# Fitting a nanobody to a methionine-rich helix

A helical methionine lies at the heart of this site, its flexible, oily side chain flanked by another methionine, an alanine and a cysteine. It belongs to the target, a DUF3077 domain-containing protein from an unclassified Thiobacillus, and the binder is a 121-residue nanobody. All structures here are computer models, so read every effect on binding as a prediction, not a measurement.

Target sequence: MAESNSTQHQSNDRTINFAAPAGPFYRLHDDVTIADIHDQLGARIAQLHAMLCMVTGEGIESFSSWSTEVQGDYLWTCSMMAAECKELMNHV

Starting nanobody: QVQLQESGGGLVQPGGSLRLSCAASGRLDGLYLNSWFRQAPGKEREFVATAILGFGLTFYADSVQGRFTVSRDNAKNTVYLQMNSLKPEDTAVYYCAITQPTDYGYPIMYWGQGTQVTVSS

Predicted starting complex, target first:
């Protein structure tokens, strides 16, 4: 019998809430392990880095040409990814 | 190394439609931006649309919102710009661009050579 849940080092709260009051949240499925959470954290950090990288250096010209609303939505997306990373850190 | 080729430009009457293609050659993995810009004679290059490949998010300039749509054929490494309800002020050379992240915190940008769109009666 697989006993994967016995190897998790998680908080008692299985909710990942990272953008109160207006942002997204989700609940970890019972089968999710600490290794799975660590993998998700790594993927989100890589995605956040890519998003920020793409609007620096020569990419800043492209970003500067976007409307204020588009710039805001892009940075909001990055902010939510960072907030998710901070919350996932509490569960590894 | 990525190379981009735009196609699909031409002459069209006001109210008409065109579909531009941006075909990419080379390796494109992970998250990157695929953008459209345009430049009319005597004007600065202006943003038209950006898609975040890997996320499925697309942003449009206010002037084209609701009239232009970006779509993608992943099998062909091709992004399309569907332009509907065209106006004379949409006349410009349209450029495709890709912004690719690097490990060093700055991107690499690739540009196509452009395709002419002319909206005239």
């Amino acid at each position: 019998m697989a006993e994967s849940n016995s190897t998790q080092h998680q908080s008692n709260d299985r909710t990942i809430n990272f953008a109160a009051p207006a942002g997204p949240f989700y609940r970890l499925h019972d089968d999710v392990t600490i290794a799975d959470i660590h993998d998700q954290l790594g993927a989100r950090i890589a995605q956040l880095h890519a998003m920020l990288c793409m609007v620096t250096g020569e990419g800043i010209e492209s970003f500067s040409s976007w409307s204020t609303e588009v710039q805001g939505d892009y940075l909001w997306t990055c902010s939510m990814m960072a907030a998710e990373c901070k919350e996932l850190m509490n569960h590894v | 190394q990525v190379q981009l080729q735009e196609s699909g430009g031409g002459l069209v009457q006001p109210g008409g439609s065109l579909r531009l293609s941006c075909a990419a050659s080379g390796r494109l993995d992970g998250l990157y931006l695929n953008s459209w810009f345009r430049q009319a004679p005597g004007k600065e290059r202006e943003f038209v649309a950006t898609a975040i490949l890997g996320f499925g998010l697309t942003f449009y300039a206010d002037s084209v919102q609701g009239r232009f749509t970006v779509s993608r054929d992943n099998a062909k490494n091709t992004v399309y710009l569907q332009m509907n309800s065209l106006k004379p002020e949409d006349t410009a050379v349209y450029y495709c661009a890709i912004t690719q992240p690097t490990d060093y915190g700055y991107p690499i940008m690739y540009w196509g050579q452009g395709t002419q769109v002319t909206v005239s009666s």

Residues are numbered sequentially along each chain, not by an antibody scheme. Every mutation is in the nanobody, and each variant is built on and compared with the template, the best design so far.

At the outset, CDR1 and CDR3 converge on that methionine, target Met54. CDR3 also follows the target loop from Thr56 to Glu58, while CDR2 reaches target Met51 and a second helix bearing Tyr74.

## CDR3 and the target loop

Tyr106Lys replaces a CDR3 ring that only grazes target Cys53 and Thr56. The mutation is expected to help, and the variant becomes the template. Lys106 rests against target Gly57, and framework Phe47 gains target Val70, although binder Phe55 loses target Gln47 and Met51. A flexible chain may follow this loop more easily than a rigid ring.

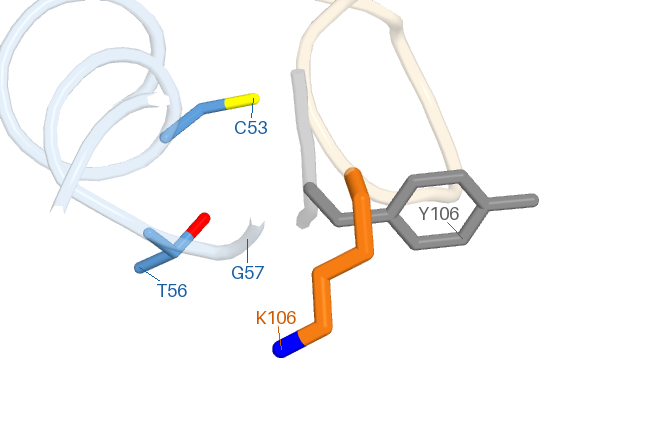
Tyr106Lys beside target Cys53, Thr56 and Gly57, with the old side chain gray, the new one orange and target residues blue. The close-ups each come from a single predicted structure, whose polar contacts are dashed; the discussion ignores those that don't recur across predictions.

Thr99Leu, Thr102Phe and Pro107Gln come together in CDR3. Thr99 touches target Met54, Thr102 brushes target His49 and Cys53, and Pro107 lies against target Cys53, Met54 and Thr56. By the score, this variant is far inferior, and no reliable complex emerges. All three side chains grow, so crowding is plausible, but no single mutation can be blamed.

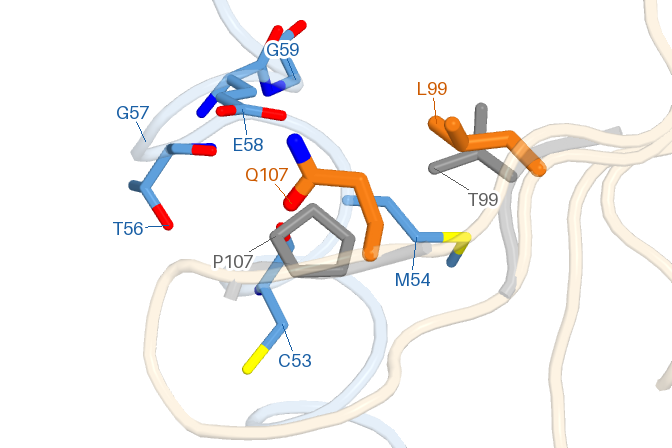
Pro107Gln and Thr99Leu near target Cys53, Met54 and the Thr56 to Gly59 loop.

Ile52Leu alters a CDR2 contact with target Met51 and Tyr74, while Pro107Gly removes the ring from target Cys53, Met54 and Thr56. The pair is predicted to boost binding, and both are carried forward. Leu52 keeps only Met51 of those partners. Gly107 makes backbone-to-backbone hydrogen bonds with target Cys53, Thr56 and Glu58, and binder Met109 adds a backbone bond to Glu58. Unlike proline, glycine has an amide hydrogen to donate and allows a close approach, a likely advantage, though Leu52 may contribute too.

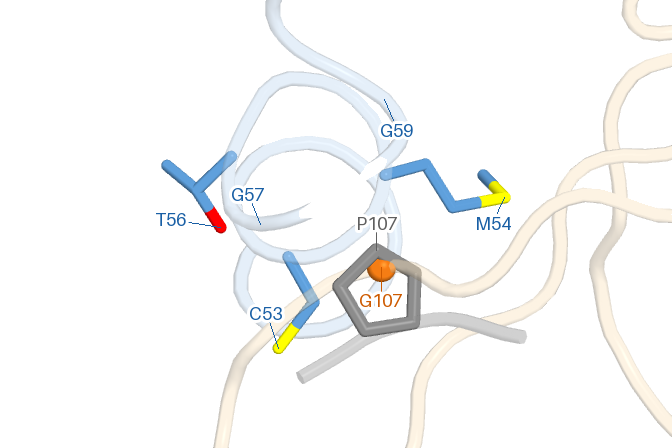
Pro107Gly beside target Cys53, Met54, Thr56, Gly57 and Gly59.

## The methionine patch

Leu33Met and Leu52Arg change two hydrophobic contacts: CDR1's Leu33 meets target Met54, Trp66 and Tyr74, and Leu52 meets target Met51. Together they are expected to hurt badly. The model finds no convincing placement for the nanobody. Putting a charge against methionine could be costly, but the mutations are not tested separately.

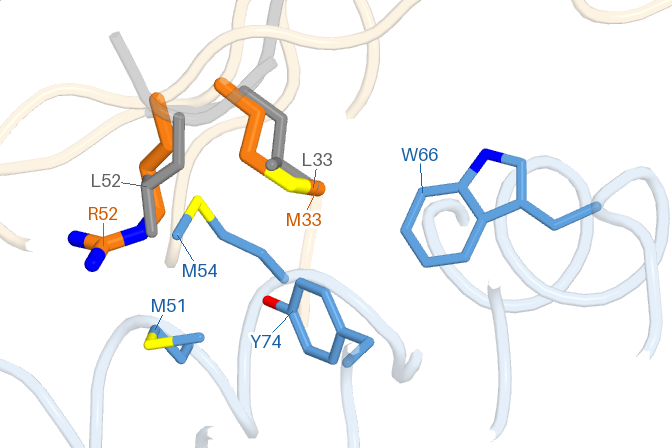
Leu33Met and Leu52Arg with target Met51, Met54, Trp66 and Tyr74.

Leu33Ile moves the branch point of that same CDR1 side chain, and Leu57Thr shortens a CDR2 residue that hardly reaches target Thr77. This combination is predicted to diminish binding sharply. With no trustworthy complex to inspect, it is unclear why such modest changes cost so much.

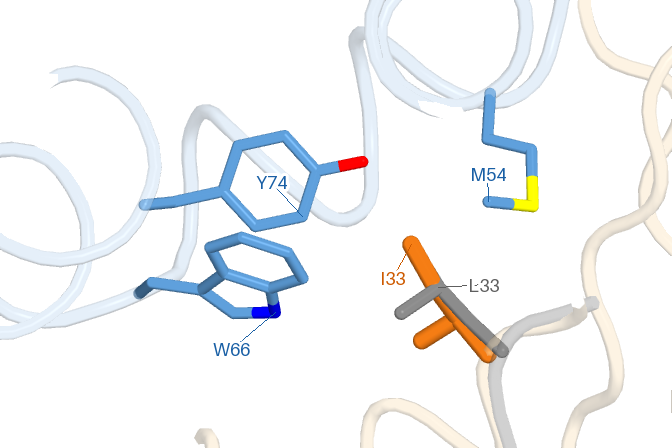
Leu33Ile among target Met54, Trp66 and Tyr74.

Gly30Ser, Leu31Asn and Phe55Ala span CDR1 and CDR2. Gly30 has no lasting target contact, Leu31 touches target Gln47, Ala50 and Met54, and Phe55 touches target Gln47 and Met81. The variant is superior by the score and becomes the template. Ser30 still has no steady partner, Asn31 lies against target Ala46 and Gln47, and Ala55 keeps Gln47. Binder Leu33 gives up target Trp66 but gains Ala50 and Met51. Less bulk at the rim may let the helix settle against Leu33, though the credit belongs to the group.

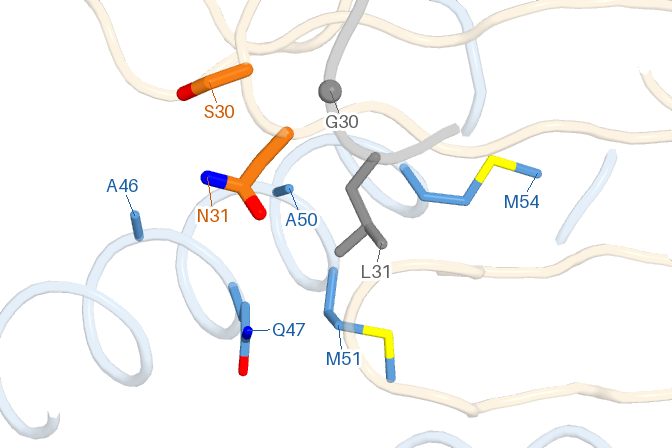
Leu31Asn and Gly30Ser near target Ala46, Gln47, Ala50, Met51 and Met54.

Leu33Tyr and Gly107Arg enlarge two residues. Leu33 now sits among target Ala50, Met51, Met54 and Tyr74, and Gly107 bonds to the backbone of target Cys53 and Glu58. The pair is expected to hurt greatly, and its docking is unresolved. Either position could be short of room.

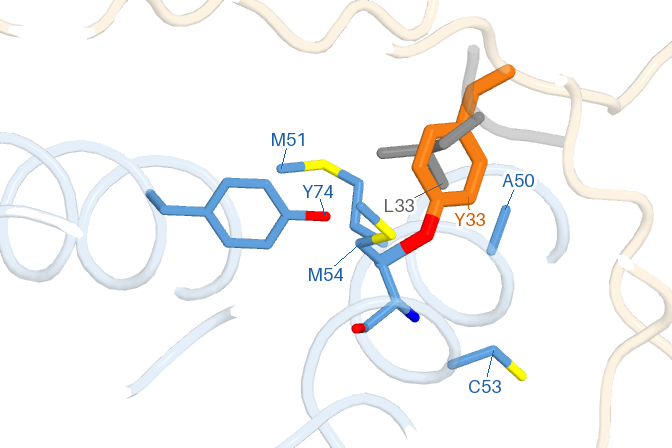
Leu33Tyr with target Ala50, Met51, Cys53, Met54 and Tyr74.

Leu33Val, on its own, trims the side chain within that hydrophobic cluster. The score is essentially unchanged, so the template keeps leucine. Val33 retains only target Ala50 and Met54, while binder Thr50 picks up target Tyr74 and binder Phe47 picks up Val70. Such new contacts may offset the lost packing and a lost hydrogen bond from binder Asp62 to target Ser67.

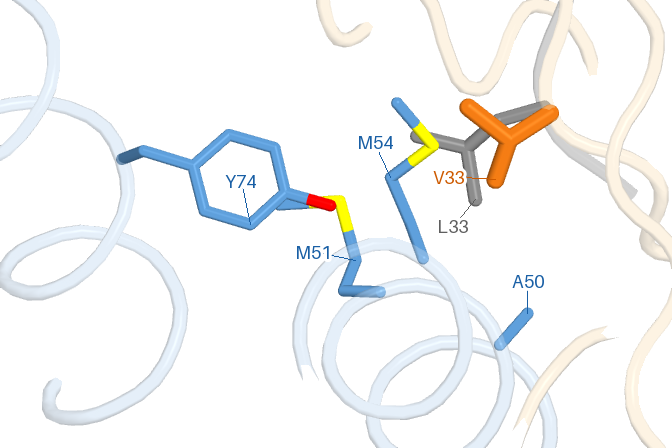
Leu33Val facing target Ala50, Met51, Met54 and Tyr74.

Leu33Tyr alone sets a phenol ring where leucine meets target Ala50, Met51, Met54 and Tyr74. Binding is predicted to diminish greatly, and no dependable complex forms. The ring is probably too large or too polar for this space. Since tyrosine is enough to cause the drop, its earlier pairing says little about Arg107.

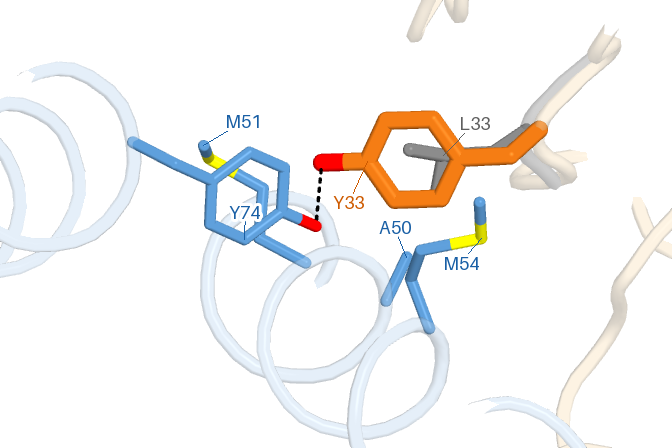
Leu33Tyr against target Ala50, Met51, Met54 and Tyr74.

## The loop backbone and its neighbours

Leu52Ile and Gly107Pro restore two starting residues, replacing a leucine on target Gln47 and Met51 and the glycine bonded to target Cys53 and Glu58. The result is far inferior by the score, with no credible binding arrangement. Proline cannot donate a backbone hydrogen bond, which may matter, but these two positions again change together.

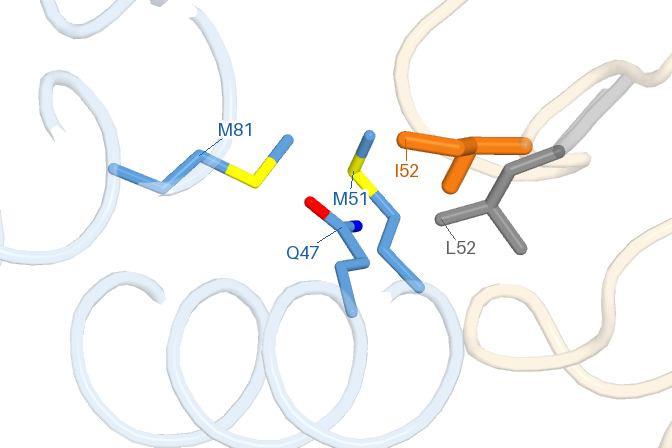
Leu52Ile near target Gln47, Met51 and Met81.

Thr99Tyr, Gly105Lys and Gly107Lys add bulk along CDR3. In the template, Thr99 touches target Met54, Gly105's backbone bonds to target Thr56, and Gly107 pairs with the target backbone. The trio is expected to hurt severely. Tyr99 packs against target Cys53 and Met54 and bonds to the Cys53 backbone, and Lys107 bonds to Thr56. However, Lys105 has no steady contact, and both glycines' original bonds disappear. Side-chain bonds seem a poor substitute for close backbone pairing.

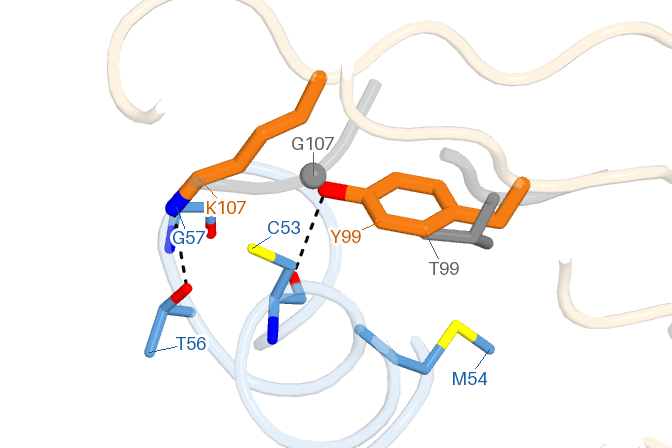
Gly107Lys and Thr99Tyr beside target Cys53, Met54, Thr56 and Gly57.

## CDR2 and the tyrosine-bearing helix

Leu57Ile and Phe59Tyr change CDR2 residues that both touch target Met51 and Thr77, with Phe59 also on Tyr74. They come with Gly105Ala, at the backbone bond to target Thr56. By the score, the variant is much inferior. Ile57 keeps only Met51, while Tyr59 leaves Met51, lies along target Val70, Asp73 and Tyr74, and hydrogen-bonds to Thr77. Ala105 preserves its bond. The hydroxyl may draw the ring away from the methionine, but the contacts do not clearly explain so large a drop.

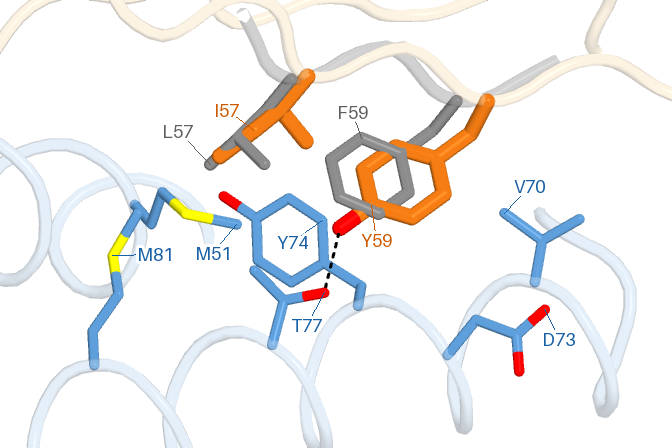
Phe59Tyr and Leu57Ile with target Met51, Val70, Asp73, Tyr74, Thr77 and Met81.

Ala55Thr and Phe59Thr put threonines in place of the methyl on target Gln47 and the ring on target Met51, Tyr74 and Thr77. A steep loss of binding is predicted, and the model cannot place the nanobody with confidence. Threonine may be too short and polar to replace the ring, although position 55 could share the blame.

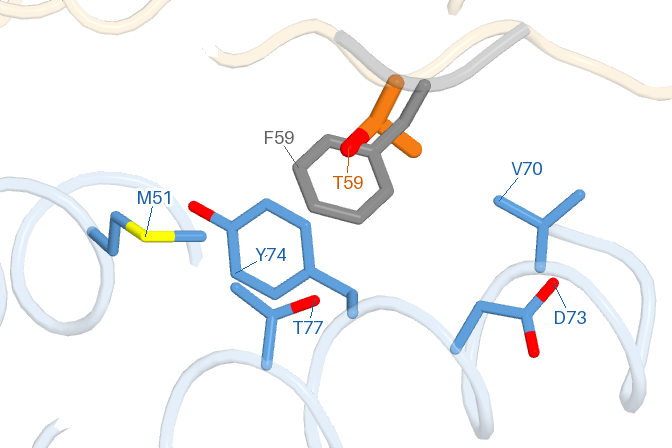
Phe59Thr near target Met51, Val70, Asp73, Tyr74 and Thr77.

Phe59Met replaces the same ring, accompanied by Leu33Val and Thr99Asn, both at residues touching target Met54. This variant is expected neither to help nor to hurt appreciably, and the template stays. Met59 lies against target Asp73, Tyr74 and Thr77, while Val33 and Asn99 both keep Met54. A long hydrophobic chain can apparently stand in for the ring, at least in this combination.

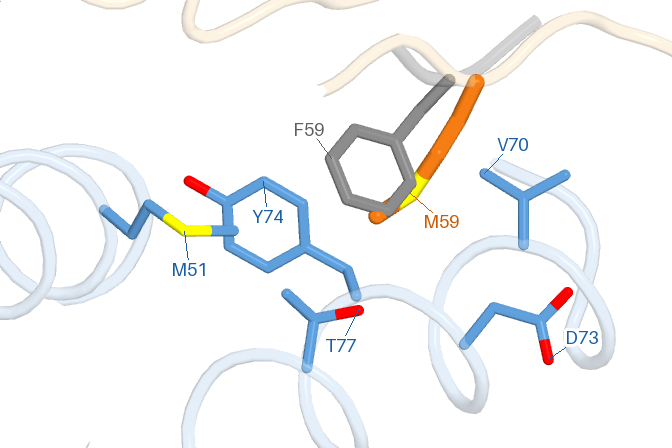
Phe59Met with target Met51, Val70, Asp73, Tyr74 and Thr77.

## Around the central helix

Ala55Gly removes the methyl touching target Gln47, and Gly107Glu adds an acid where the backbone pairs with target Cys53 and Glu58. The variant is far inferior by the score. The nanobody shifts: Glu107 bonds to target His49 instead, Gly55 has no stable partner, and binder Leu33 loses target Met54 and Tyr74. Glutamate may not fit beside the loop, which is itself acidic.

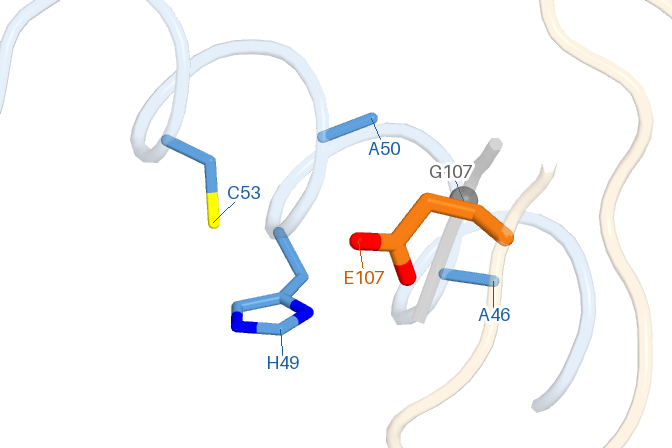
Gly107Glu near target Ala46, His49, Ala50 and Cys53, with the old binder laid onto the new pose.

Leu33Trp and Phe59Trp bring indoles to two positions that both touch target Met51 and Tyr74. They are predicted to diminish binding drastically, leaving no believable complex. Overcrowding would agree with tyrosine's effect at position 33, but tryptophan at 59 cannot be judged separately.

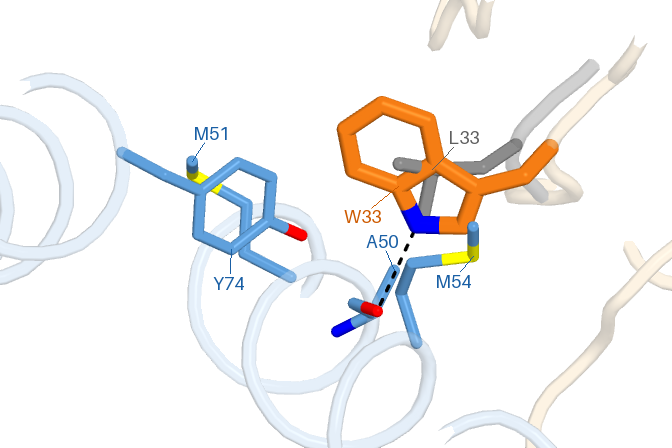
Leu33Trp amid target Ala50, Met51, Met54 and Tyr74.

Asn31Phe, Gly105Met and Met109Asn alter the contact with target Ala46 and Gln47, the backbone bond to target Thr56, and the packing and backbone bond at target Glu58, respectively. The set is expected to hurt considerably. Phe31 touches target Gln47 and Ala50, Met105 reaches target His49 while keeping its bond, and Asn109 adds a bond to Glu58's backbone. Meanwhile, binder Leu33 loses target Ala50 and Met51, suggesting that bulk at the rim displaces more valuable packing.

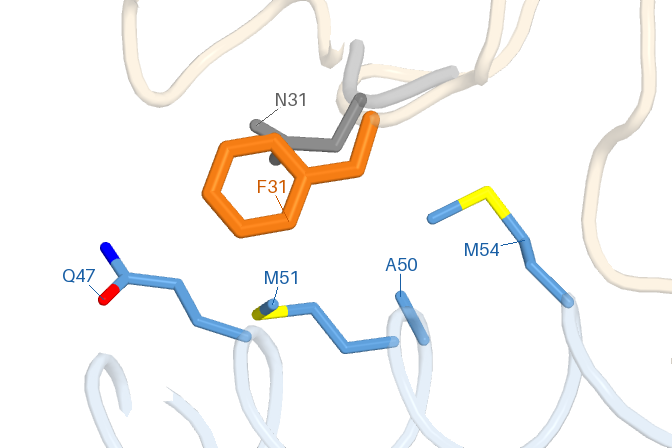
Asn31Phe near target Gln47, Ala50, Met51 and Met54, with the old binder laid onto the new pose.

## The whole interface

The best design carries Gly30Ser, Leu31Asn, Ile52Leu, Phe55Ala, Tyr106Lys and Pro107Gly. It is far superior to the start by the score, although confidence in its predicted interface is only moderate.

Final nanobody: QVQLQESGGGLVQPGGSLRLSCAASGRLDSNYLNSWFRQAPGKEREFVATALLGAGLTFYADSVQGRFTVSRDNAKNTVYLQMNSLKPEDTAVYYCAITQPTDYGKGIMYWGQGTQVTVSS

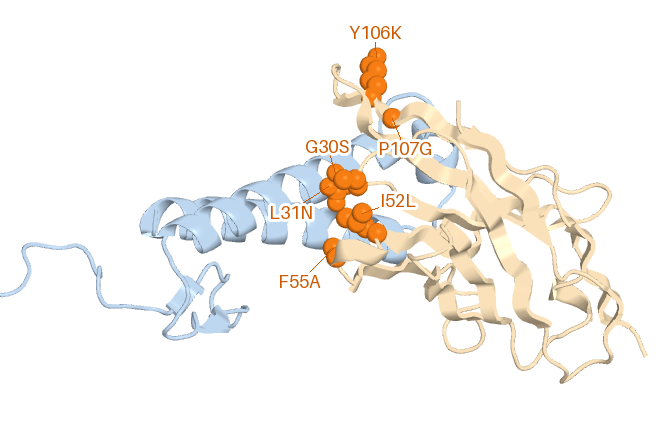
The final complex, with the target pale blue, the binder pale orange and side chains that differ from the start as orange spheres.

Against this target, the predictions favor compact hydrophobic packing on the methionines and close backbone pairing with the adjoining loop. Binder position 33 suits leucine or valine among target Ala50, Met51, Met54 and Tyr74. Leucines at 52 and 57 and phenylalanine at 59 cover target Met51, with methionine apparently tolerated at 59. A modest side chain at 99 meets target Met54, and framework Phe47 rests on target Trp66.

Along the target loop, the models prefer glycines at binder 105 and 107, with Lys106 on target Gly57 and Met109 on target Glu58. Near target Gln47, they favor small residues such as Asn31 and Ala55. Most of these preferences come from grouped mutations and remain tentative. The predictions argue against aromatic rings at 33, proline or long side chains at 107, and new hydrogen bonds gained at the expense of methionine packing or backbone pairing.